# Fitting a helical minibinder to a GNAT acetyltransferase

The binder covers a patch of β-strands, with neighbouring loops and a short stretch of helix, on a GNAT family N-acetyltransferase from Burkholderia. This surface mixes hydrophobic side chains with acidic and basic ones.

Target sequence: MRVRMNKSAIVAAVDGWQCFKHDLLRARAQRSNGGWANYFLLHVGSDEAGLMVLDILDRPPCAVIREIYVLPDFRQGGLGDQLLSHAQTVAERRLLRTLKLEVRPLDASTSLEWLTQWYLKRGFREDPTRPAEMIKEFAGSTVS

The binder has 64 residues in two helices, and helix 1 makes most of the contact.

Starting binder sequence: SSEEIMDAAYWKFYRYKQKLHRKLEALAGDGIITSSEFARILSEFEQKMYRKLEKLEKKLEKLQ

This is the structural model for those sequences.
Amino acid sequence: MRVRMNKSAIVAAVDGWQCFKHDLLRARAQRSNGGWANYFLLHVGSDEAGLMVLDILDRPPCAVIREIYVLPDFRQGGLGDQLLSHAQTVAERRLLRTLKLEVRPLDASTSLEWLTQWYLKRGFREDPTRPAEMIKEFAGSTVS
Amino acid sequence: SSEEIMDAAYWKFYRYKQKLHRKLEALAGDGIITSSEFARILSEFEQKMYRKLEKLEKKLEKLQ
């Protein structure tokens, strides 16, 4: 382990849940499988460090975050933020203006309250009538 | 508008599908259903919901 890290984290699209080499990540991707699912691998150097599953919907036109998960060994550097930033970039490239999610603990180390606050700090708002559902709206790009 | 009604209906279907998926994951994890049953139940739900969405869309088209 280095005292000071020089490695950059990279988020890359992959073709399906089968593309994850790390057993825990592959199992999580498989459980989130579906016809709308888009899969993203977070890696640090040669190491798989996390995943994101993003559903892209036509109706309503929005993106839904199914999973943002970072392996415990990699939870010390804002890598969740890199995945979330990538989700918004993908949504904006698809001319979408909304990210949606349902806040759920992904393992025993993540509290619902902590995760809700994490999203609130990042521009999501709670749905006042639907507990645990959160929405972030952003300006879409316009193509002239 | 008809577009707003259809968007709301598709979103409702998406939410129900996600709730069903979570229930099926729990049942499969407890050994109550097999992977084959998991897939069949989800596929049948999707087929039912798409038929309902199609009927709704046709009704809205007749009102225009």

All structures and binding effects here are computed estimates that only experiments could confirm. Each mutant is built on the current lead, the best design so far, and compared with it.

## Mutant 1: E3→N/F13→M

In helix 1, binder E3 grazes target R59, and F13 rests on target W36. If the binder carried E3→N/F13→M, would its predicted binding get stronger?

Result: No, it is expected to stay about the same, and the starting design remains the current lead. N3 still grazes R59, while M13 lets go of W36, suggesting that this aromatic contact is dispensable.

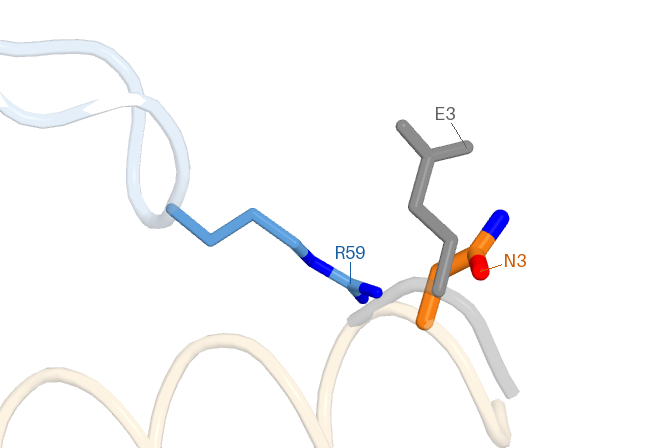
E3→N beside target R59, with the old side chain gray, the new one orange and the target blue. In every panel, a dashed line is a polar contact in that particular model; the text goes by what most predictions agree on, which may be fewer bonds.

## Mutant 2: E37→Q

Binder E37, in helix 2, makes no lasting contact with the target. Is E37→Q neutral as far as modelled binding goes?

Result: Yes, it is predicted to be neutral, and is set aside. Q37 is equally unengaged, which probably explains why the lost charge matters little.

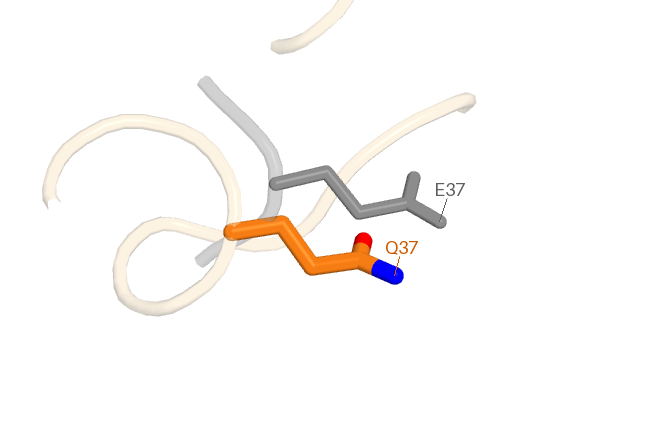
E37→Q, with no target residue near enough to draw.

## Mutant 3: W11→Y/H21→E/R22→E/E25→N

Along helix 1, binder W11 lies against target L57, P60, V64 and K100, and H21 hydrogen-bonds to the backbone of target R31. Binder R22 pairs with target E102 but sits near the like-charged R104, while E25 brushes target R31 and R104. Does this mutant gain or lose predicted affinity?

Result: It gains a great deal of predicted affinity and becomes the current lead. Y11 keeps most of the packing and hydrogen-bonds to target E133. E21 forms a salt bridge with target R66 and a hydrogen bond to the G35 backbone, and E22 pairs with R104. N25 hydrogen-bonds to the target backbone at Q30, R31 and N33.

The binder also shifts, losing the salt bridge from its E57 to target R59 but easing its R15 away from target R130. Better charge matching and backbone hydrogen bonding probably drive the gain, though no single replacement can take the credit.

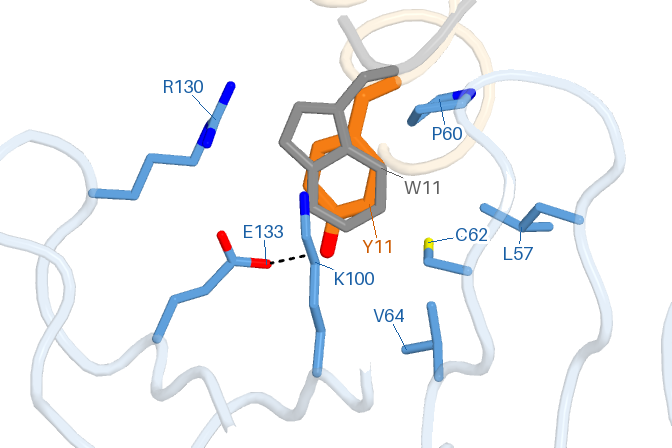
W11→Y among target L57, P60, V64, K100, R130 and E133.

## Mutant 4: K17→F

Binder K17, midway along helix 1, leans on target W36. Does computed binding rise after K17→F?

Result: No, it is predicted to fall, so K17 stays. F17 also meets W36. Elsewhere, binder E22 gains a salt bridge to target R66, and N25 stops packing against target Q30. A flexible lysine may fit here better than a rigid ring, but the contacts do not settle it.

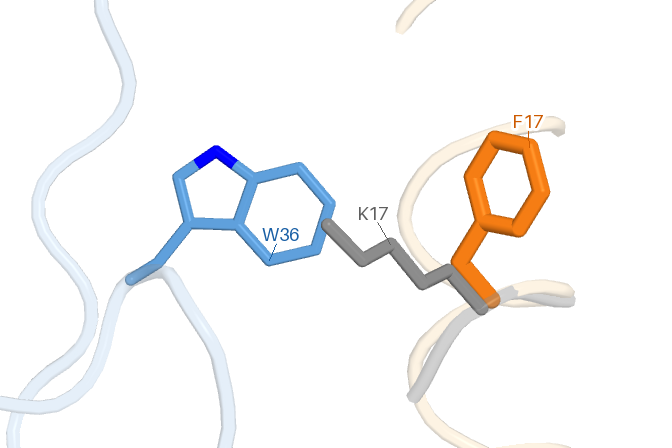
K17→F next to target W36.

## Mutant 5: Y10→W/K17→W

In helix 1, binder Y10 lies along target R59, and K17 along target W36. Would tryptophan at both positions strengthen predicted binding?

Result: No, it is expected to weaken instead, and both replacements are dropped. Each tryptophan keeps its predecessor's partner, and E22 and N25 change just as they do with K17→F. That echo suggests a ring at 17 is unwelcome, although W10 may contribute.

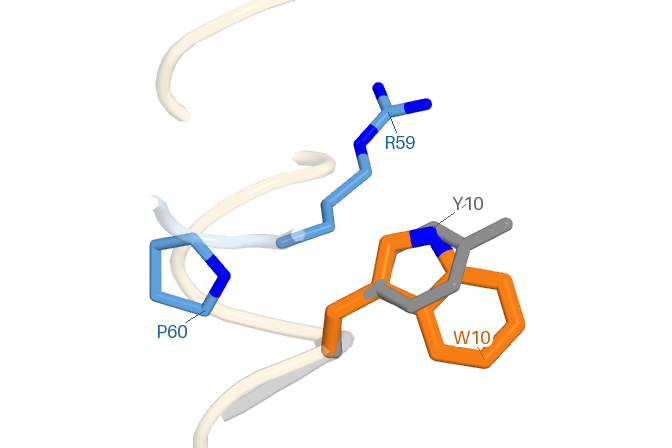
Y10→W with target R59 and P60.

## Mutant 6: F38→K

Binder F38, in helix 2, has no stable partner on the target. Is F38→K neutral for predicted binding?

Result: No, it is computed to be beneficial, and joins the current lead. K38 only skims target N33, too little to explain the gain. Lysine may simply suit these surroundings better than a hydrophobic ring.

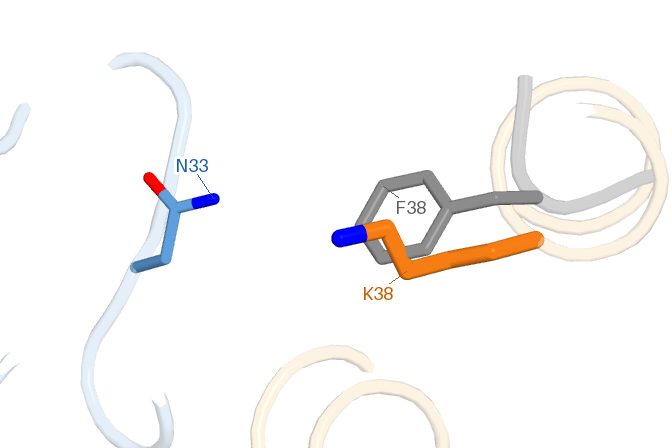
F38→K near target N33.

## Mutant 7: E3→W/E21→Q

Binder E3 now has no lasting target contact, whereas E21 holds target R66 and the G35 backbone. Does E3→W/E21→Q gain or lose modelled affinity against the current lead?

Result: It loses modelled affinity and is discarded. W3 finds no partner, and Q21 gives up both bonds, merely brushing target N33 and G34. Binder Q18 and N25 lose contacts too. Glutamine has glutamate's size without its charge, making the missing salt bridge the likeliest cause.

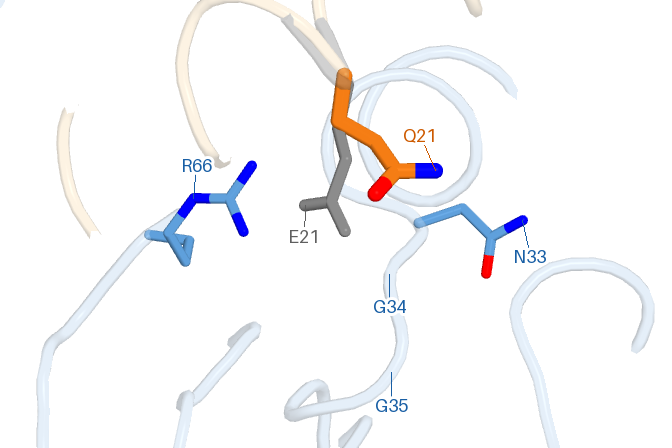
E21→Q with target N33, G34, G35 and R66.

## Mutant 8: Y50→Q

Binder Y50 sits in helix 2 without engaging the target. Does predicted binding rise after Y50→Q?

Result: No, the prediction stays flat, and Y50 remains. Q50 does not engage either, so the interface probably has little stake in this side chain.

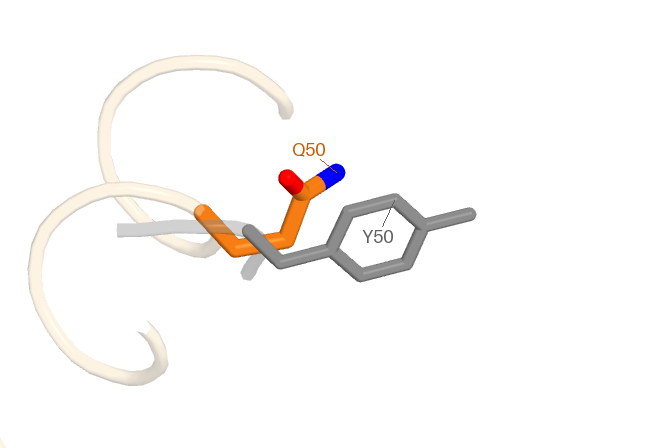
Y50→Q, with no target residue in drawing range.

## Mutant 9: K12→E

Binder K12, in helix 1, just reaches target R130. If the binder carried K12→E, would its modelled binding get stronger?

Result: No, it is expected to stay about the same, so K12 remains. E12 does form a salt bridge with R130. At the rim of an interface, competition from water may cancel much of such a pair's benefit.

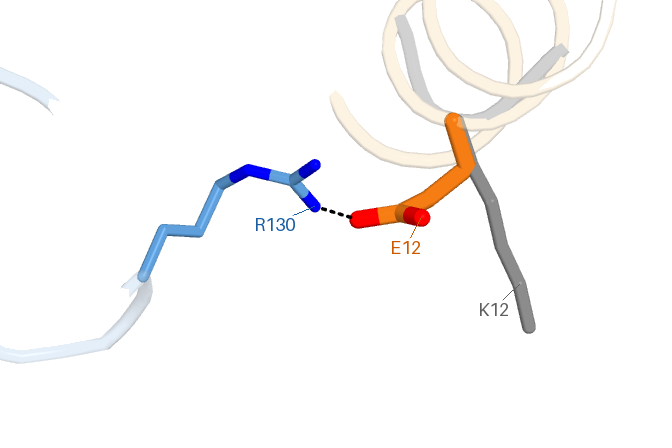
K12→E beside target R130.

## Mutant 10: Q18→A

Binder Q18, in helix 1, rests against target R66 and hydrogen-bonds to it through the backbone. Is Q18→A neutral for computed binding?

Result: Yes, it is predicted to be neutral, and the current lead stands. A18 loses the packing but keeps the backbone bond, suggesting that the longer side chain adds little.

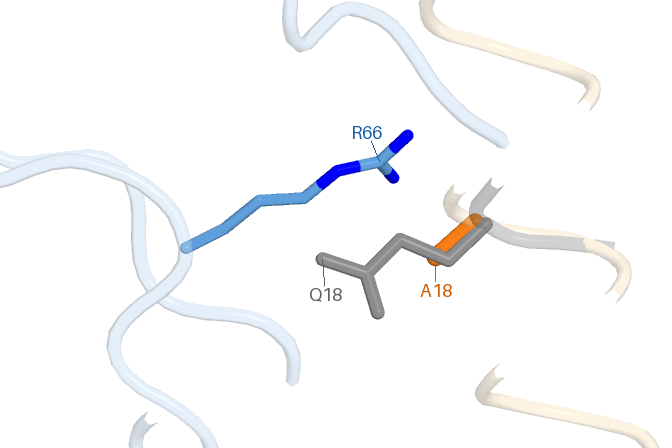
Q18→A beside target R66.

## Mutant 11: Y10→N/E21→F

Binder Y10 contacts target R59, and E21 links to target R66 and G35. Does Y10→N/E21→F gain or lose predicted affinity?

Result: Predicted affinity drops sharply, and the mutant is rejected. N10 still contacts R59. F21 settles against target N33 and G34, but its ring cannot make glutamate's polar bonds, and binder Q18 and N25 again lose contacts. Losing the acid probably hurts, and losing the ring at 10 may deepen the fall.

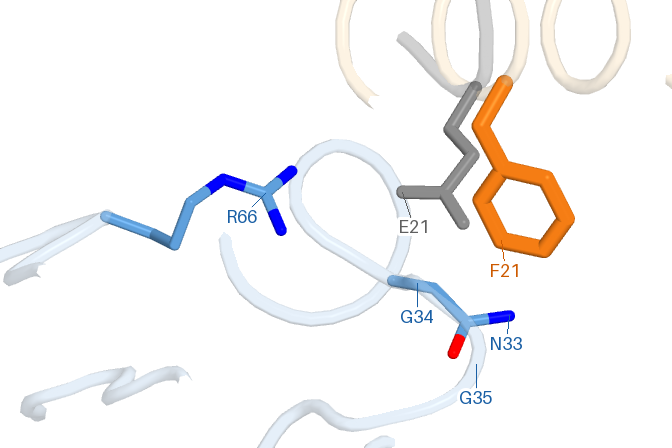
E21→F with target N33, G34, G35 and R66.

## Mutant 12: Y11→F/G29→L

Binder Y11 nestles among target L57, P60, K100, R130 and E133, hydrogen-bonding to the last. Further along helix 1, G29 grazes target Q30. Does computed binding rise after Y11→F/G29→L?

Result: No, it is computed to stay flat, and neither replacement is kept. F11 loses the hydrogen bond and exchanges R130 for target V64, while L29 packs against Q30. Either the hydroxyl matters little, or the new packing offsets its loss.

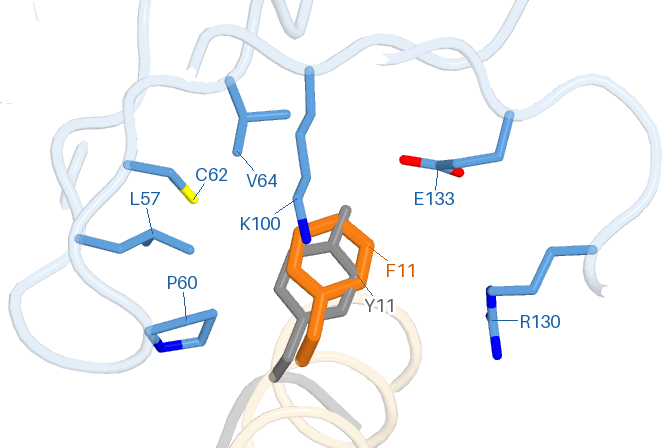
Y11→F among target L57, P60, V64, K100, R130 and E133.

## Mutant 13: M6→D/N25→E

In helix 1, binder M6 lightly touches target R59, and N25 bonds to the target backbone at Q30, R31 and N33. Would M6→D/N25→E strengthen predicted binding?

Result: No, it is expected to weaken greatly, so the current lead stands. D6 and binder E57 both gain salt bridges to R59, but E25 only skims Q30 and R31. Asparagine's amide can donate hydrogen bonds to backbone carbonyls, which a carboxylate cannot, so position 25 is the likelier source of the loss.

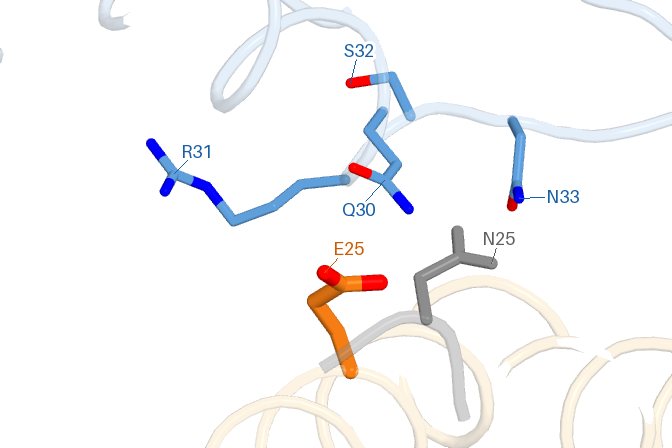
N25→E with target Q30, R31, S32 and N33.

## Mutant 14: E21→W

Here binder E21, the partner of target R66 and G35, changes alone. Is E21→W neutral for modelled binding?

Result: No, it is predicted to be detrimental, and E21 stays. W21 lies against target G34 and G35 without either polar bond. As with glutamine and phenylalanine, binder E22 picks up R66, apparently without compensating. This single replacement is the clearest evidence that glutamate suits position 21.

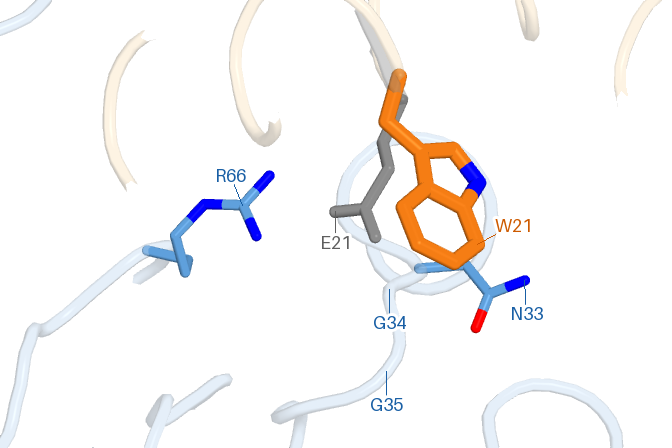
E21→W with target N33, G34, G35 and R66.

## Mutant 15: D7→E/E46→D

Binder D7, in helix 1, pairs with target R59 and rests on P60, while E46, in helix 2, has no regular contact. Does D7→E/E46→D gain or lose computed affinity?

Result: It gains computed affinity and becomes the current lead. E7 stays on P60 but releases R59, which now forms salt bridges with binder E3 and E57. D46 remains unengaged. The rearrangement around R59 may explain the gain, though neither replacement is tested alone.

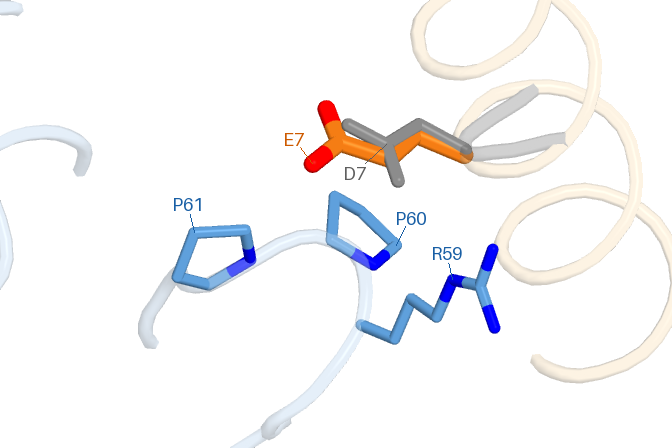
D7→E with target R59, P60 and P61.

## Mutant 16: Q18→A/A26→D

Binder Q18 still leans on target R66, and A26, also in helix 1, has no steady partner. Does predicted binding rise after Q18→A/A26→D?

Result: No, the prediction stays flat, and the pair is set aside. A18 keeps its backbone bond, and both D26 and binder E22 form salt bridges with target R31. Binder N25 loses a backbone hydrogen bond to target Q30, perhaps offsetting them.

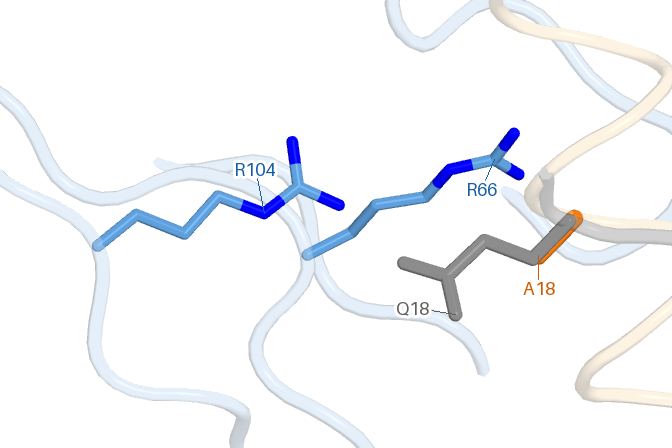
Q18→A with target R66 and R104.

## Mutant 17: K12→E/Q18→A

Binder K12 grazes target R130, and Q18 contacts target R66. If the current lead carried K12→E/Q18→A, would its modelled binding get stronger?

Result: No, it is expected to stay about the same, and neither is adopted. E12 pairs with R130 and A18 retains the backbone bond, as each does alone. Both side chains seem to have little influence.

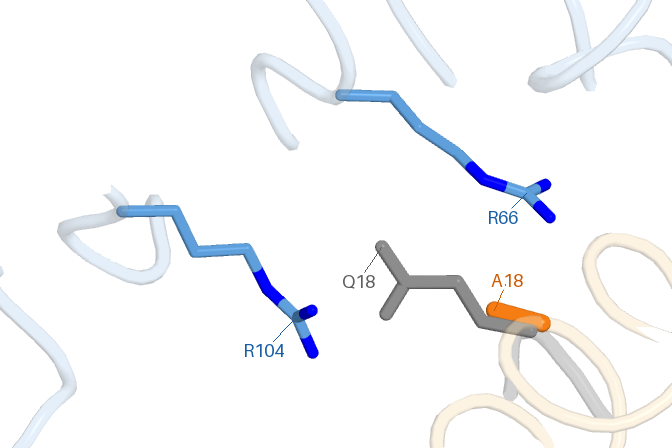
Q18→A near target R66 and R104.

## The resulting design

The overall best is mutant 15, predicted to bind far better than the start and with a confidently modelled interface. It carries D7→E/W11→Y/H21→E/R22→E/E25→N/F38→K/E46→D.

Final binder sequence: SSEEIMEAAYYKFYRYKQKLEEKLNALAGDGIITSSEKARILSEFDQKMYRKLEKLEKKLEKLQ

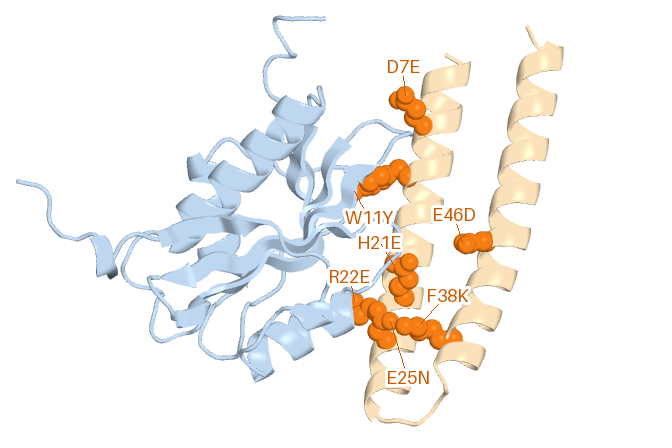
The whole final complex, with the target pale blue, the binder pale orange and side chains that differ from the start as orange spheres.

## What does this target want from a binder?

The predictions favor a helix that combines aromatic packing with well-placed polar groups. The best-supported choice is glutamate at binder position 21, facing target R66, followed by asparagine at 25, bonding to the target backbone around Q30 to N33. Acids also appear to suit binder position 22, opposite target R104, and positions 3 and 57, around target R59.

Binder Y10, Y11 and Y14 supply much of the packing. Tyrosine or phenylalanine appears acceptable at 11. Y14 contacts target W36, D55, L57 and V64, but is never varied. The predictions also favor lysine at 17 and, for unclear reasons, at 38.

They argue against aromatic rings at 17, uncharged residues at 21 and probably an acid at 25. Extra salt bridges from positions 12 and 26 bring no predicted gain, so where a charge sits seems to matter more than how many are added.